The target is an HD domain-containing protein from Streptomyces, possibly a single domain of it: MDELTVDWAMHVAEAELHAALPRRWVHCMGVARRAAALGQISGENADLLVAAATLHDVGYAPRLATTGFHPLDGARFLRDEHGADERLVRLVANHVGSPLTGRPMEMFSYR

The starting binder is a nanobody, numbered sequentially along its chain: DVQLQASGGGSVQAGGSLRLSCVASQNLARIKLLGWYRQVPGSQRERVALIYRDFPIYAGSVEGRFTISRDNAKNSIYLQMNNLKPEDSAVYYCRASGSRPYWGQGTQVTVSS

This is the structural model for those sequences.
Amino acid sequence: MDELTVDWAMHVAEAELHAALPRRWVHCMGVARRAAALGQISGENADLLVAAATLHDVGYAPRLATTGFHPLDGARFLRDEHGADERLVRLVANHVGSPLTGRPMEMFSYR
Amino acid sequence: DVQLQASGGGSVQAGGSLRLSCVASQNLARIKLLGWYRQVPGSQRERVALIYRDFPIYAGSVEGRFTISRDNAKNSIYLQMNNLKPEDSAVYYCRASGSRPYWGQGTQVTVSS
Repeated sequence: MDELTVDWAMHVAEAELHAALPRRWVHCMGVARRAAALGQISGENADLLVAAATLHDVGYAPRLATTGFHPLDGARFLRDEHGADERLVRLVANHVGSPLTGRPMEMFSYR
Repeated sequence: DVQLQASGGGSVQAGGSLRLSCVASQNLARIKLLGWYRQVPGSQRERVALIYRDFPIYAGSVEGRFTISRDNAKNSIYLQMNNLKPEDSAVYYCRASGSRPYWGQGTQVTVSS
């Protein structure tokens, strides 16, 4: 998963989101763009960050939305179906409230 | 297999512009992820710009100055480089990500103060 992690992440996100949730897919690509702009981080960590940004909302995909909590649904998909690197799985599982995604903190927000 | 041929490098003064081109041996429309990387001797190769379908992504050091594009009819990838700085001096490599990554041979960019 090393030097091809970004390639794989973009293909996976496209497969799950592009047709079913096109606005969500565009959002993920926008977050990936912001992650790439942190380009002082080079090598494996930079690629890992871009991959995590690309995949962070994959759990919204209709076939993946089992619990309805998309960080968990996405992380389980990546771990269980793809055997993804545990660092990537953890980044996707914990992305809510991250400044990188630009999303409000959803897991702990007032409801 | 994809063969990639990079060109357009050269020497310019700081503030100048260059346009890099990369021609592919097969139809780029089937290849979703394309990119430009650069390498200074003694350092690891760094990502400069990627384009997935129609979504460009840039390293922070080049965002706003560089523009990646693709022309599927010409089987070509481009990198327009504006407002060049001495730290942009490197060998630039194009990359296409099919079933595995394919690399061009590189083209030298030299920016003088």

All structures and effects on binding described here are computational predictions rather than measurements.

## Variant 1: L34V

Checked in silico, L34V looks to make little difference. Neither leucine nor the smaller valine at this CDR1 position keeps steady contact with the target, which may explain the tolerance. The starting design is retained.

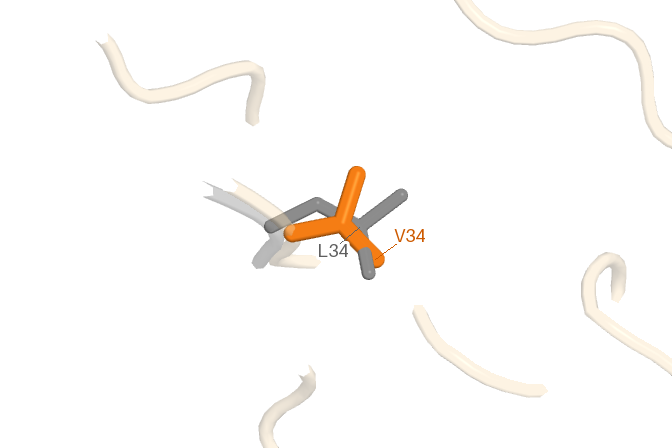
L34V, with the old side chain gray and the new one orange; target residues, blue in close-ups, are too distant to appear here. Each close-up shows one of several predicted models, with close polar atoms joined by dashes; the text follows the consensus of the predictions, so the two can differ.

## Variant 2: S97H

Once S97H is introduced, the nanobody is predicted to become a weaker binder. Ser97 in CDR3 hydrogen-bonds to target Asp7, and histidine keeps that bond while also pressing against the aspartate. The ring may fit less comfortably than a small hydroxyl, although the contacts show no obvious loss. Serine stays.

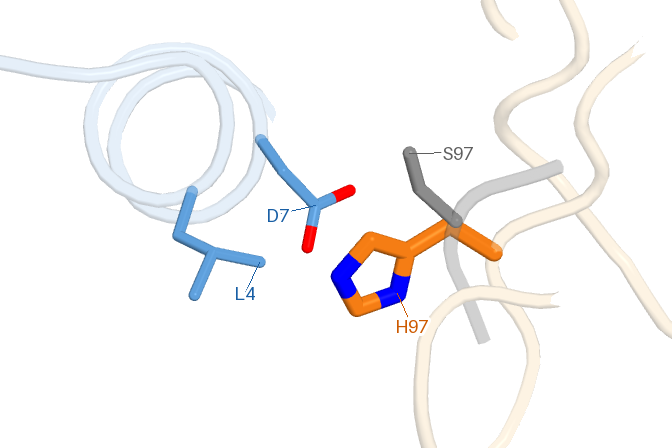
S97H beside target Leu4 and Asp7.

## Variant 3: Y52R+Y58P

With Y52R+Y58P, predicted binding is far looser than for the best design so far. In CDR2, Tyr52 lies against target Met10, His11, Glu14, Trp25 and Met29 and hydrogen-bonds to Glu14, while Tyr58 shares a backbone hydrogen bond with target Ala37. The variant cannot be placed reliably and is dropped. Arginine may suit the partly nonpolar site poorly, or proline may distort the backbone.

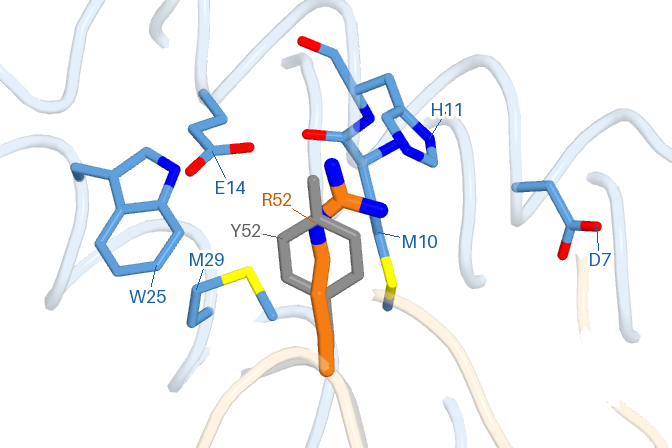
Y52R laid onto the earlier design's pose, with target Asp7, Met10, His11, Glu14, Trp25 and Met29.

## Variant 4: I57V+P101L

The predicted effect of I57V+P101L on binding is strongly negative. Ile57 in CDR2 rests on target Arg33 and Ala36, and Pro101 in CDR3 on target Leu4. Valine shortens one side chain and leucine removes the other's rigid ring. With no dependable model of the complex, neither can be singled out, and both are discarded.

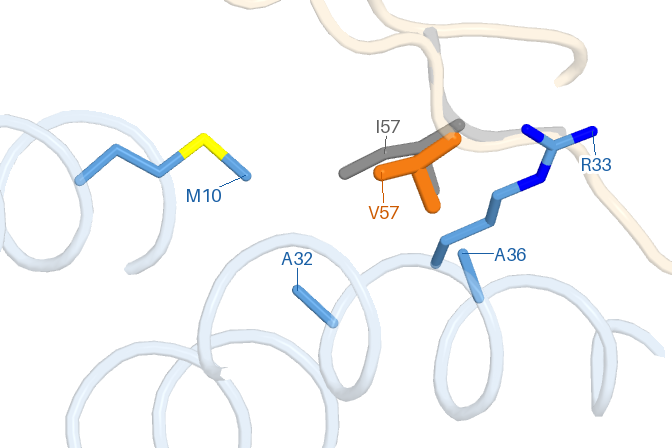
I57V laid onto the earlier design's pose, with target Met10, Ala32, Arg33 and Ala36.

## Variant 5: R53Y+P101A

For the R53Y+P101A variant, the predicted strength of binding shrinks. Arg53 in CDR2 forms a salt bridge with target Glu14; tyrosine still touches the glutamate but offers only an uncharged hydrogen-bond partner. Binder Ala101 scarcely reaches target Leu4. Either loss could account for the decline, and the starting design stands.

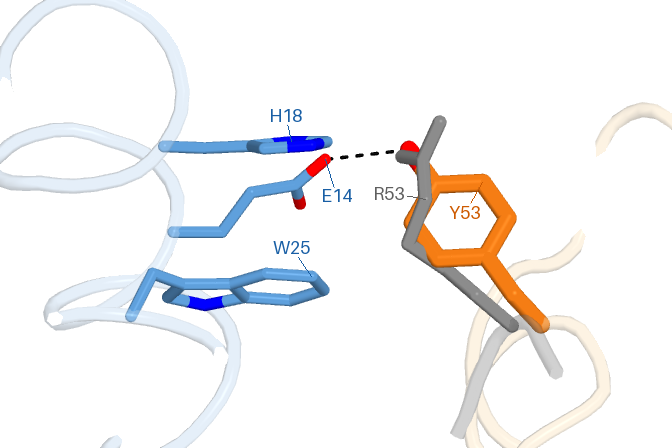
R53Y with target Glu14, His18 and Trp25.

## Variant 6: Y52Q+P56A

In silico, Y52Q+P56A looks like an upgrade. Binder Gln52 covers less of the target than tyrosine, contacting Met10, Glu14 and Trp25, and its hydrogen bond goes to the Met10 backbone instead of Glu14. Position 56, also in CDR2, only grazes target Arg33 before and after.

Elsewhere, binder Leu33 and Leu50 gain contact with target Met10, and binder Arg47 with target Val6, while binder Phe55 and Ile57 leave target Val26 and Ala36, respectively. The nanobody may be settling more closely around Met10, though the two replacements cannot be separated here. This becomes the best design so far.

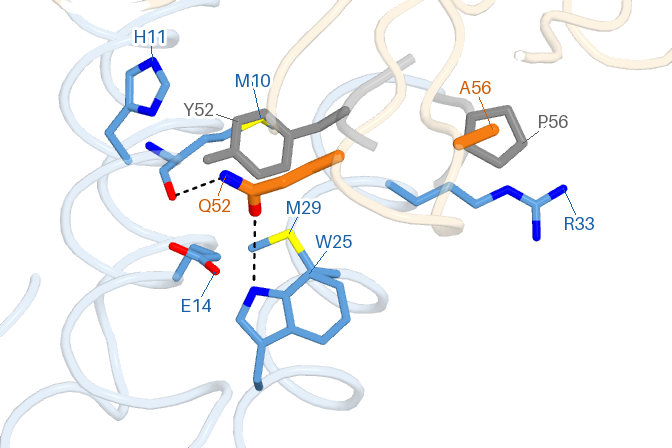
Y52Q+P56A with target Met10, His11, Glu14, Trp25, Met29 and Arg33.

## Variant 7: A56Q+I57E

Once A56Q+I57E is introduced, the nanobody is expected to bind far more weakly. Binder Ala56 is peripheral, but Ile57 now sits against target Met10, Ala32 and Arg33. Glutamate would bring a charge beside the nonpolar methionine and alanine, a cost the arginine may not repay. No reliable pose emerges to test this, and the pair is rejected.

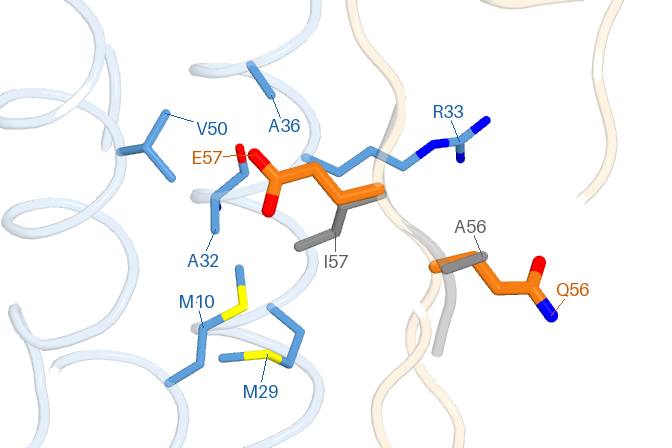
A56Q+I57E laid onto the earlier design's pose, with target Met10, Met29, Ala32, Arg33, Ala36 and Val50.

## Variant 8: I57R

I57R leaves modelled binding far looser than in the best design so far, with no convincing placement on the target. A long, positive side chain probably disrupts the packing against target Met10 and Ala32 and may repel target Arg33. This single replacement shows that binder position 57 is sensitive in its own right. Isoleucine is kept.

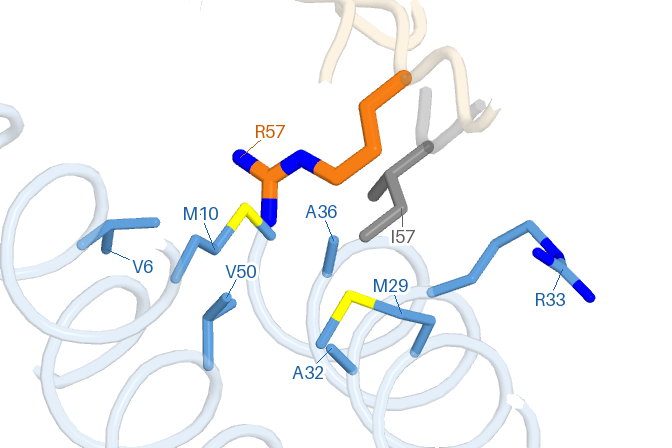
I57R among target Val6, Met10, Met29, Ala32, Arg33, Ala36 and Val50.

## Variant 9: I57F+S97T

The computed effect of I57F+S97T on binding is strongly negative. Phenylalanine keeps binder position 57 hydrophobic but may be too large for the space between the target's helices. Threonine adds a methyl group where binder Ser97 hydrogen-bonds to target Asp7 and, through its backbone, His11. The new pose is too uncertain to assign a cause, and neither replacement is kept.

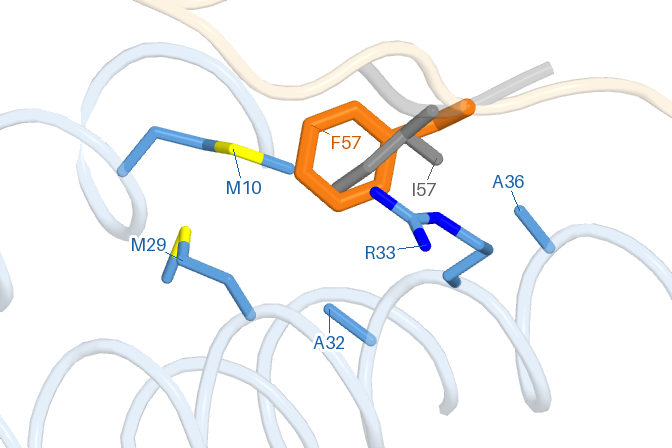
I57F with target Met10, Met29, Ala32, Arg33 and Ala36.

## Variant 10: R53N+F55N

For the R53N+F55N variant, predicted binding strength falls steeply. Binder Asn53 loses the salt bridge to target Glu14 and only brushes His18 and Trp25. Nearby in CDR2, Phe55 covers target Met29, Gly30 and Arg33, whereas asparagine retains Met29 alone. The short amides apparently supply neither the reach nor the surface of the originals, despite some packing gained elsewhere. The variant is set aside.

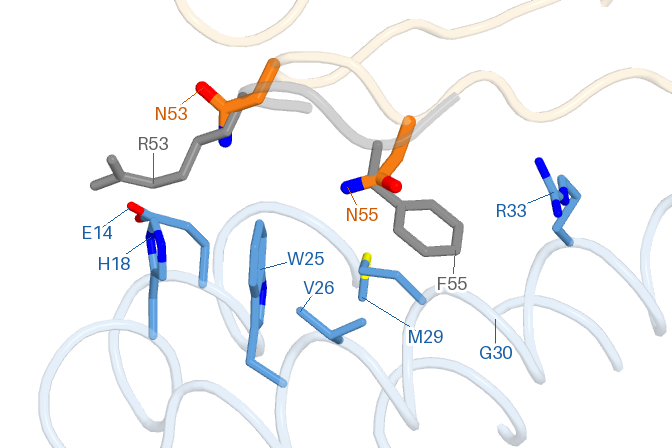
R53N+F55N with target Glu14, His18, Trp25, Val26, Met29, Gly30 and Arg33.

## Variant 11: Q52Y+S97E

Checked computationally, Q52Y+S97E looks like an even trade. Binder Tyr52 recovers its broad footprint and hydrogen-bonds to target His11 and Glu14. Binder Glu97 bonds to target His11 but no longer to Asp7, and binder Leu33 loses target Met10. Gains and losses may cancel, so neither replacement is shown to be neutral alone. The best design so far keeps Gln52 and Ser97.

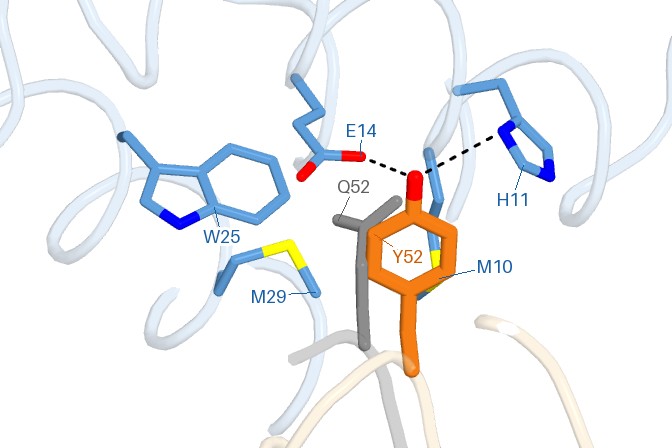
Q52Y with target Met10, His11, Glu14, Trp25 and Met29.

## Variant 12: L33P+R53E

Once L33P+R53E is introduced, the modelled binder becomes much weaker. Leu33 in CDR1 spans target Asp7, Met10 and His11, and proline gives up His11. Binder Glu53 replaces the salt bridge to target Glu14 with two negative charges close together. Repulsion is a plausible cause, though proline may also strain CDR1. Neither is carried forward.

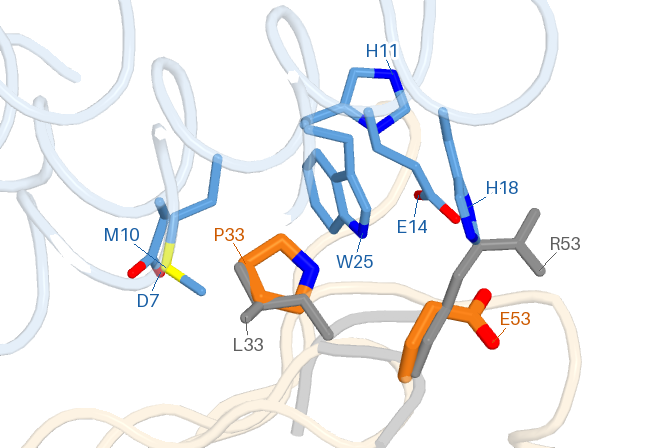
L33P+R53E with target Asp7, Met10, His11, Glu14, His18 and Trp25.

## Variant 13: Q52E

With Q52E, the binder is predicted to be far looser than the best design so far, and no trustworthy pose is found. Glutamate has nearly the shape of glutamine, but its side chain cannot donate a hydrogen bond to the backbone of target Met10, and its charge would lie near target Glu14. Chemistry therefore seems a likelier cause than size. Gln52 stays.

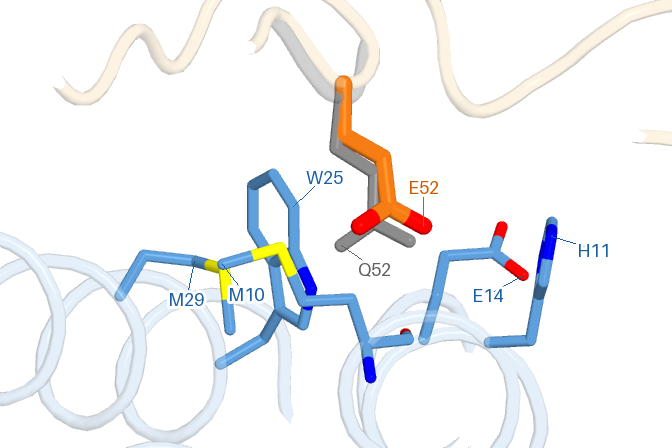
Q52E laid onto the earlier design's pose, with target Met10, His11, Glu14, Trp25 and Met29.

## Variant 14: L34V+R100G

The predicted effect of L34V+R100G on binding is positive. Neither position, in CDR1 and CDR3 respectively, holds a steady target contact before or after, so the benefit appears indirect. Binder Tyr37, Arg45 and Leu50 gain packing against target Leu4, Glu3 and Val6, respectively. Binder Gln52 and Arg53 lose some packing, and Arg95 loses a salt bridge to target Glu3.

L34V alone makes little difference in the starting design, which hints that Gly100 lets CDR3 rearrange, but R100G is not tested separately. Both replacements are carried forward.

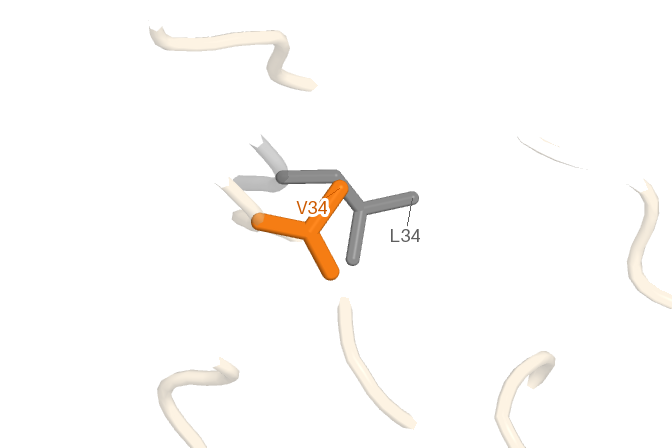
L34V, with no target residue near enough to be drawn.

## Variant 15: L33T+R95K

For the L33T+R95K variant, computed binding strength drops sharply. Binder Thr33 no longer reaches target His11. In CDR3, Lys95 preserves the salt bridge to target Asp7 but loses arginine's contact with Leu4, and binder Tyr37 and Arg45 lose their packing on the target's Glu3–Leu4 loop. Side-chain size and shape may thus matter at either position even when charge is conserved. Leu33 and Arg95 remain.

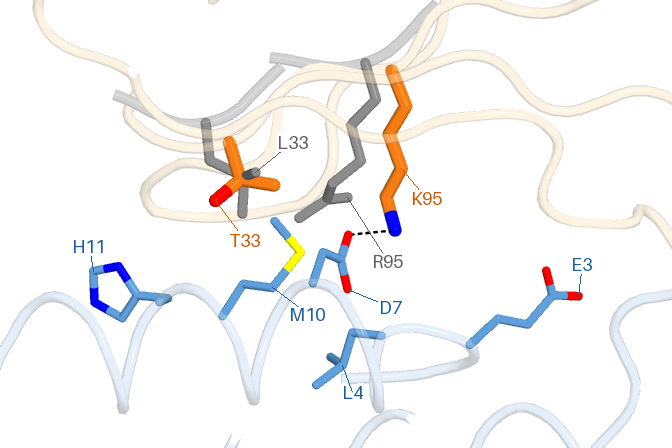
L33T+R95K with target Glu3, Leu4, Asp7, Met10 and His11.

## Variant 16: P101Q

Assessed in silico, P101Q looks like an improvement. Binder Pro101 by now has no lasting target contact, and glutamine adds none. Elsewhere, binder Tyr58 comes to rest on target Arg33, framework Glu63 forms a salt bridge with that arginine, and binder Ser97 exchanges packing on target His11 for a hydrogen bond. Removing proline may relax CDR3, but the local contacts do not explain the gain. This becomes the best design so far.

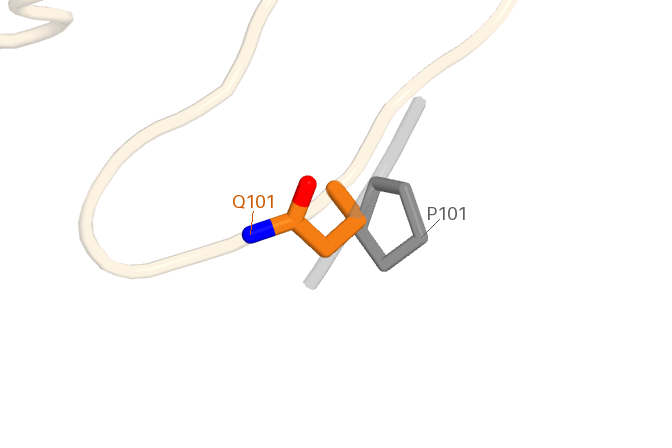
P101Q, with no target residue close enough to appear.

## Variant 17: L50F+Y58K

Once L50F+Y58K is introduced, predicted binding becomes far weaker. Leu50 in CDR2 lies across target Val6, Asp7 and Met10; phenylalanine loses Asp7, and binder Leu33 also comes off Met10. Binder Lys58 gives up tyrosine's contact with target Arg33 and merely skims Ala36 and Ala37. Crowding by the new ring, or a positive charge replacing the arginine's aromatic partner, could be responsible. The pair is dropped.

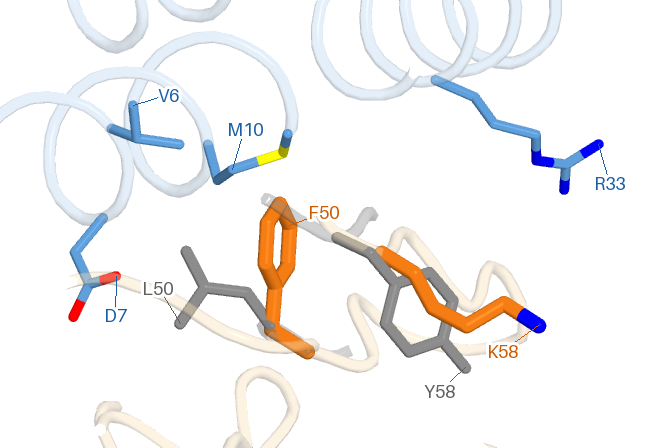
L50F+Y58K with target Val6, Asp7, Met10 and Arg33.

## Variant 18: A56P

With A56P, expected binding is on par with the best design so far. The restored proline, like alanine, hardly meets target Arg33. This indifference suggests that Y52Q contributes more than P56A to their joint gain, although the surrounding sequence has since changed. Ala56 is retained.

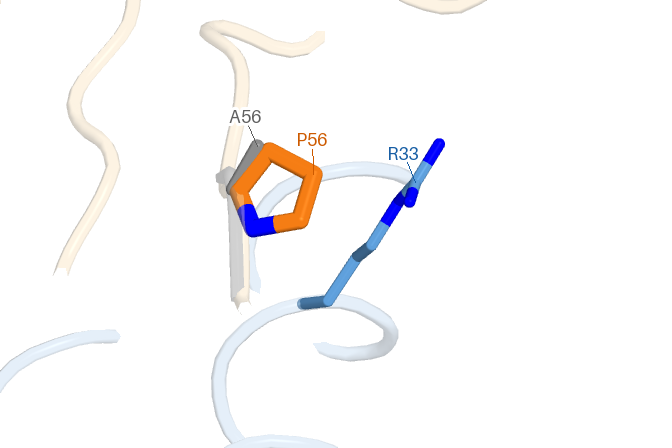
A56P beside target Arg33.

## What the target asks of a binder

The best design overall is variant 16, which carries L34V+Y52Q+P56A+R100G+P101Q. It is predicted to bind far better than the starting nanobody, through a confidently modelled interface.

Its sequence is: DVQLQASGGGSVQAGGSLRLSCVASQNLARIKLVGWYRQVPGSQRERVALIQRDFAIYAGSVEGRFTISRDNAKNSIYLQMNNLKPEDSAVYYCRASGSGQYWGQGTQVTVSS

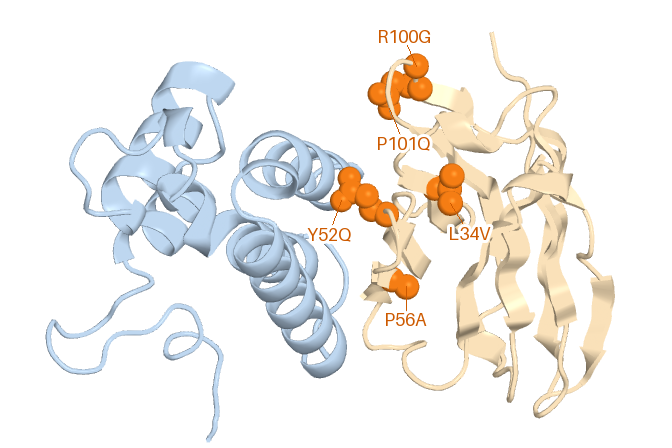
The whole final complex, with the target pale blue, the binder pale orange and the side chains that differ from the start as orange spheres.

The predictions favor a hydrophobic centre of medium-sized aliphatic side chains, with binder Leu33, Leu50 and Ile57 gathered around target Met10. Aromatic residues flank it: binder Phe55 on target Trp25, Val26 and Met29, and binder Tyr58 on target Arg33. Binder position 52 does best with an uncharged hydrogen-bond donor, here glutamine, and the small Ser97 suits target Asp7 and His11.

Around this centre, the predictions favor complementary charges. Binder Lys32 and Arg53 pair with target Glu14, and binder Arg95 with target Asp7. Framework Arg45, Arg47 and Glu63 pair with target Glu3, Asp47 and Arg33, respectively, although these pairs and that of Lys32 are not probed by replacement. Changes away from direct contact, such as those at binder positions 100 and 101, can also accompany predicted gains.

The clearest things to avoid, each tested alone, are arginine at binder position 57, glutamate at 52 and, less severely, histidine at 97. Paired replacements argue more tentatively against any other change to Ile57, against removing the positive charge at 53, and against altering the leucines and aromatic residues that cover the target's helices.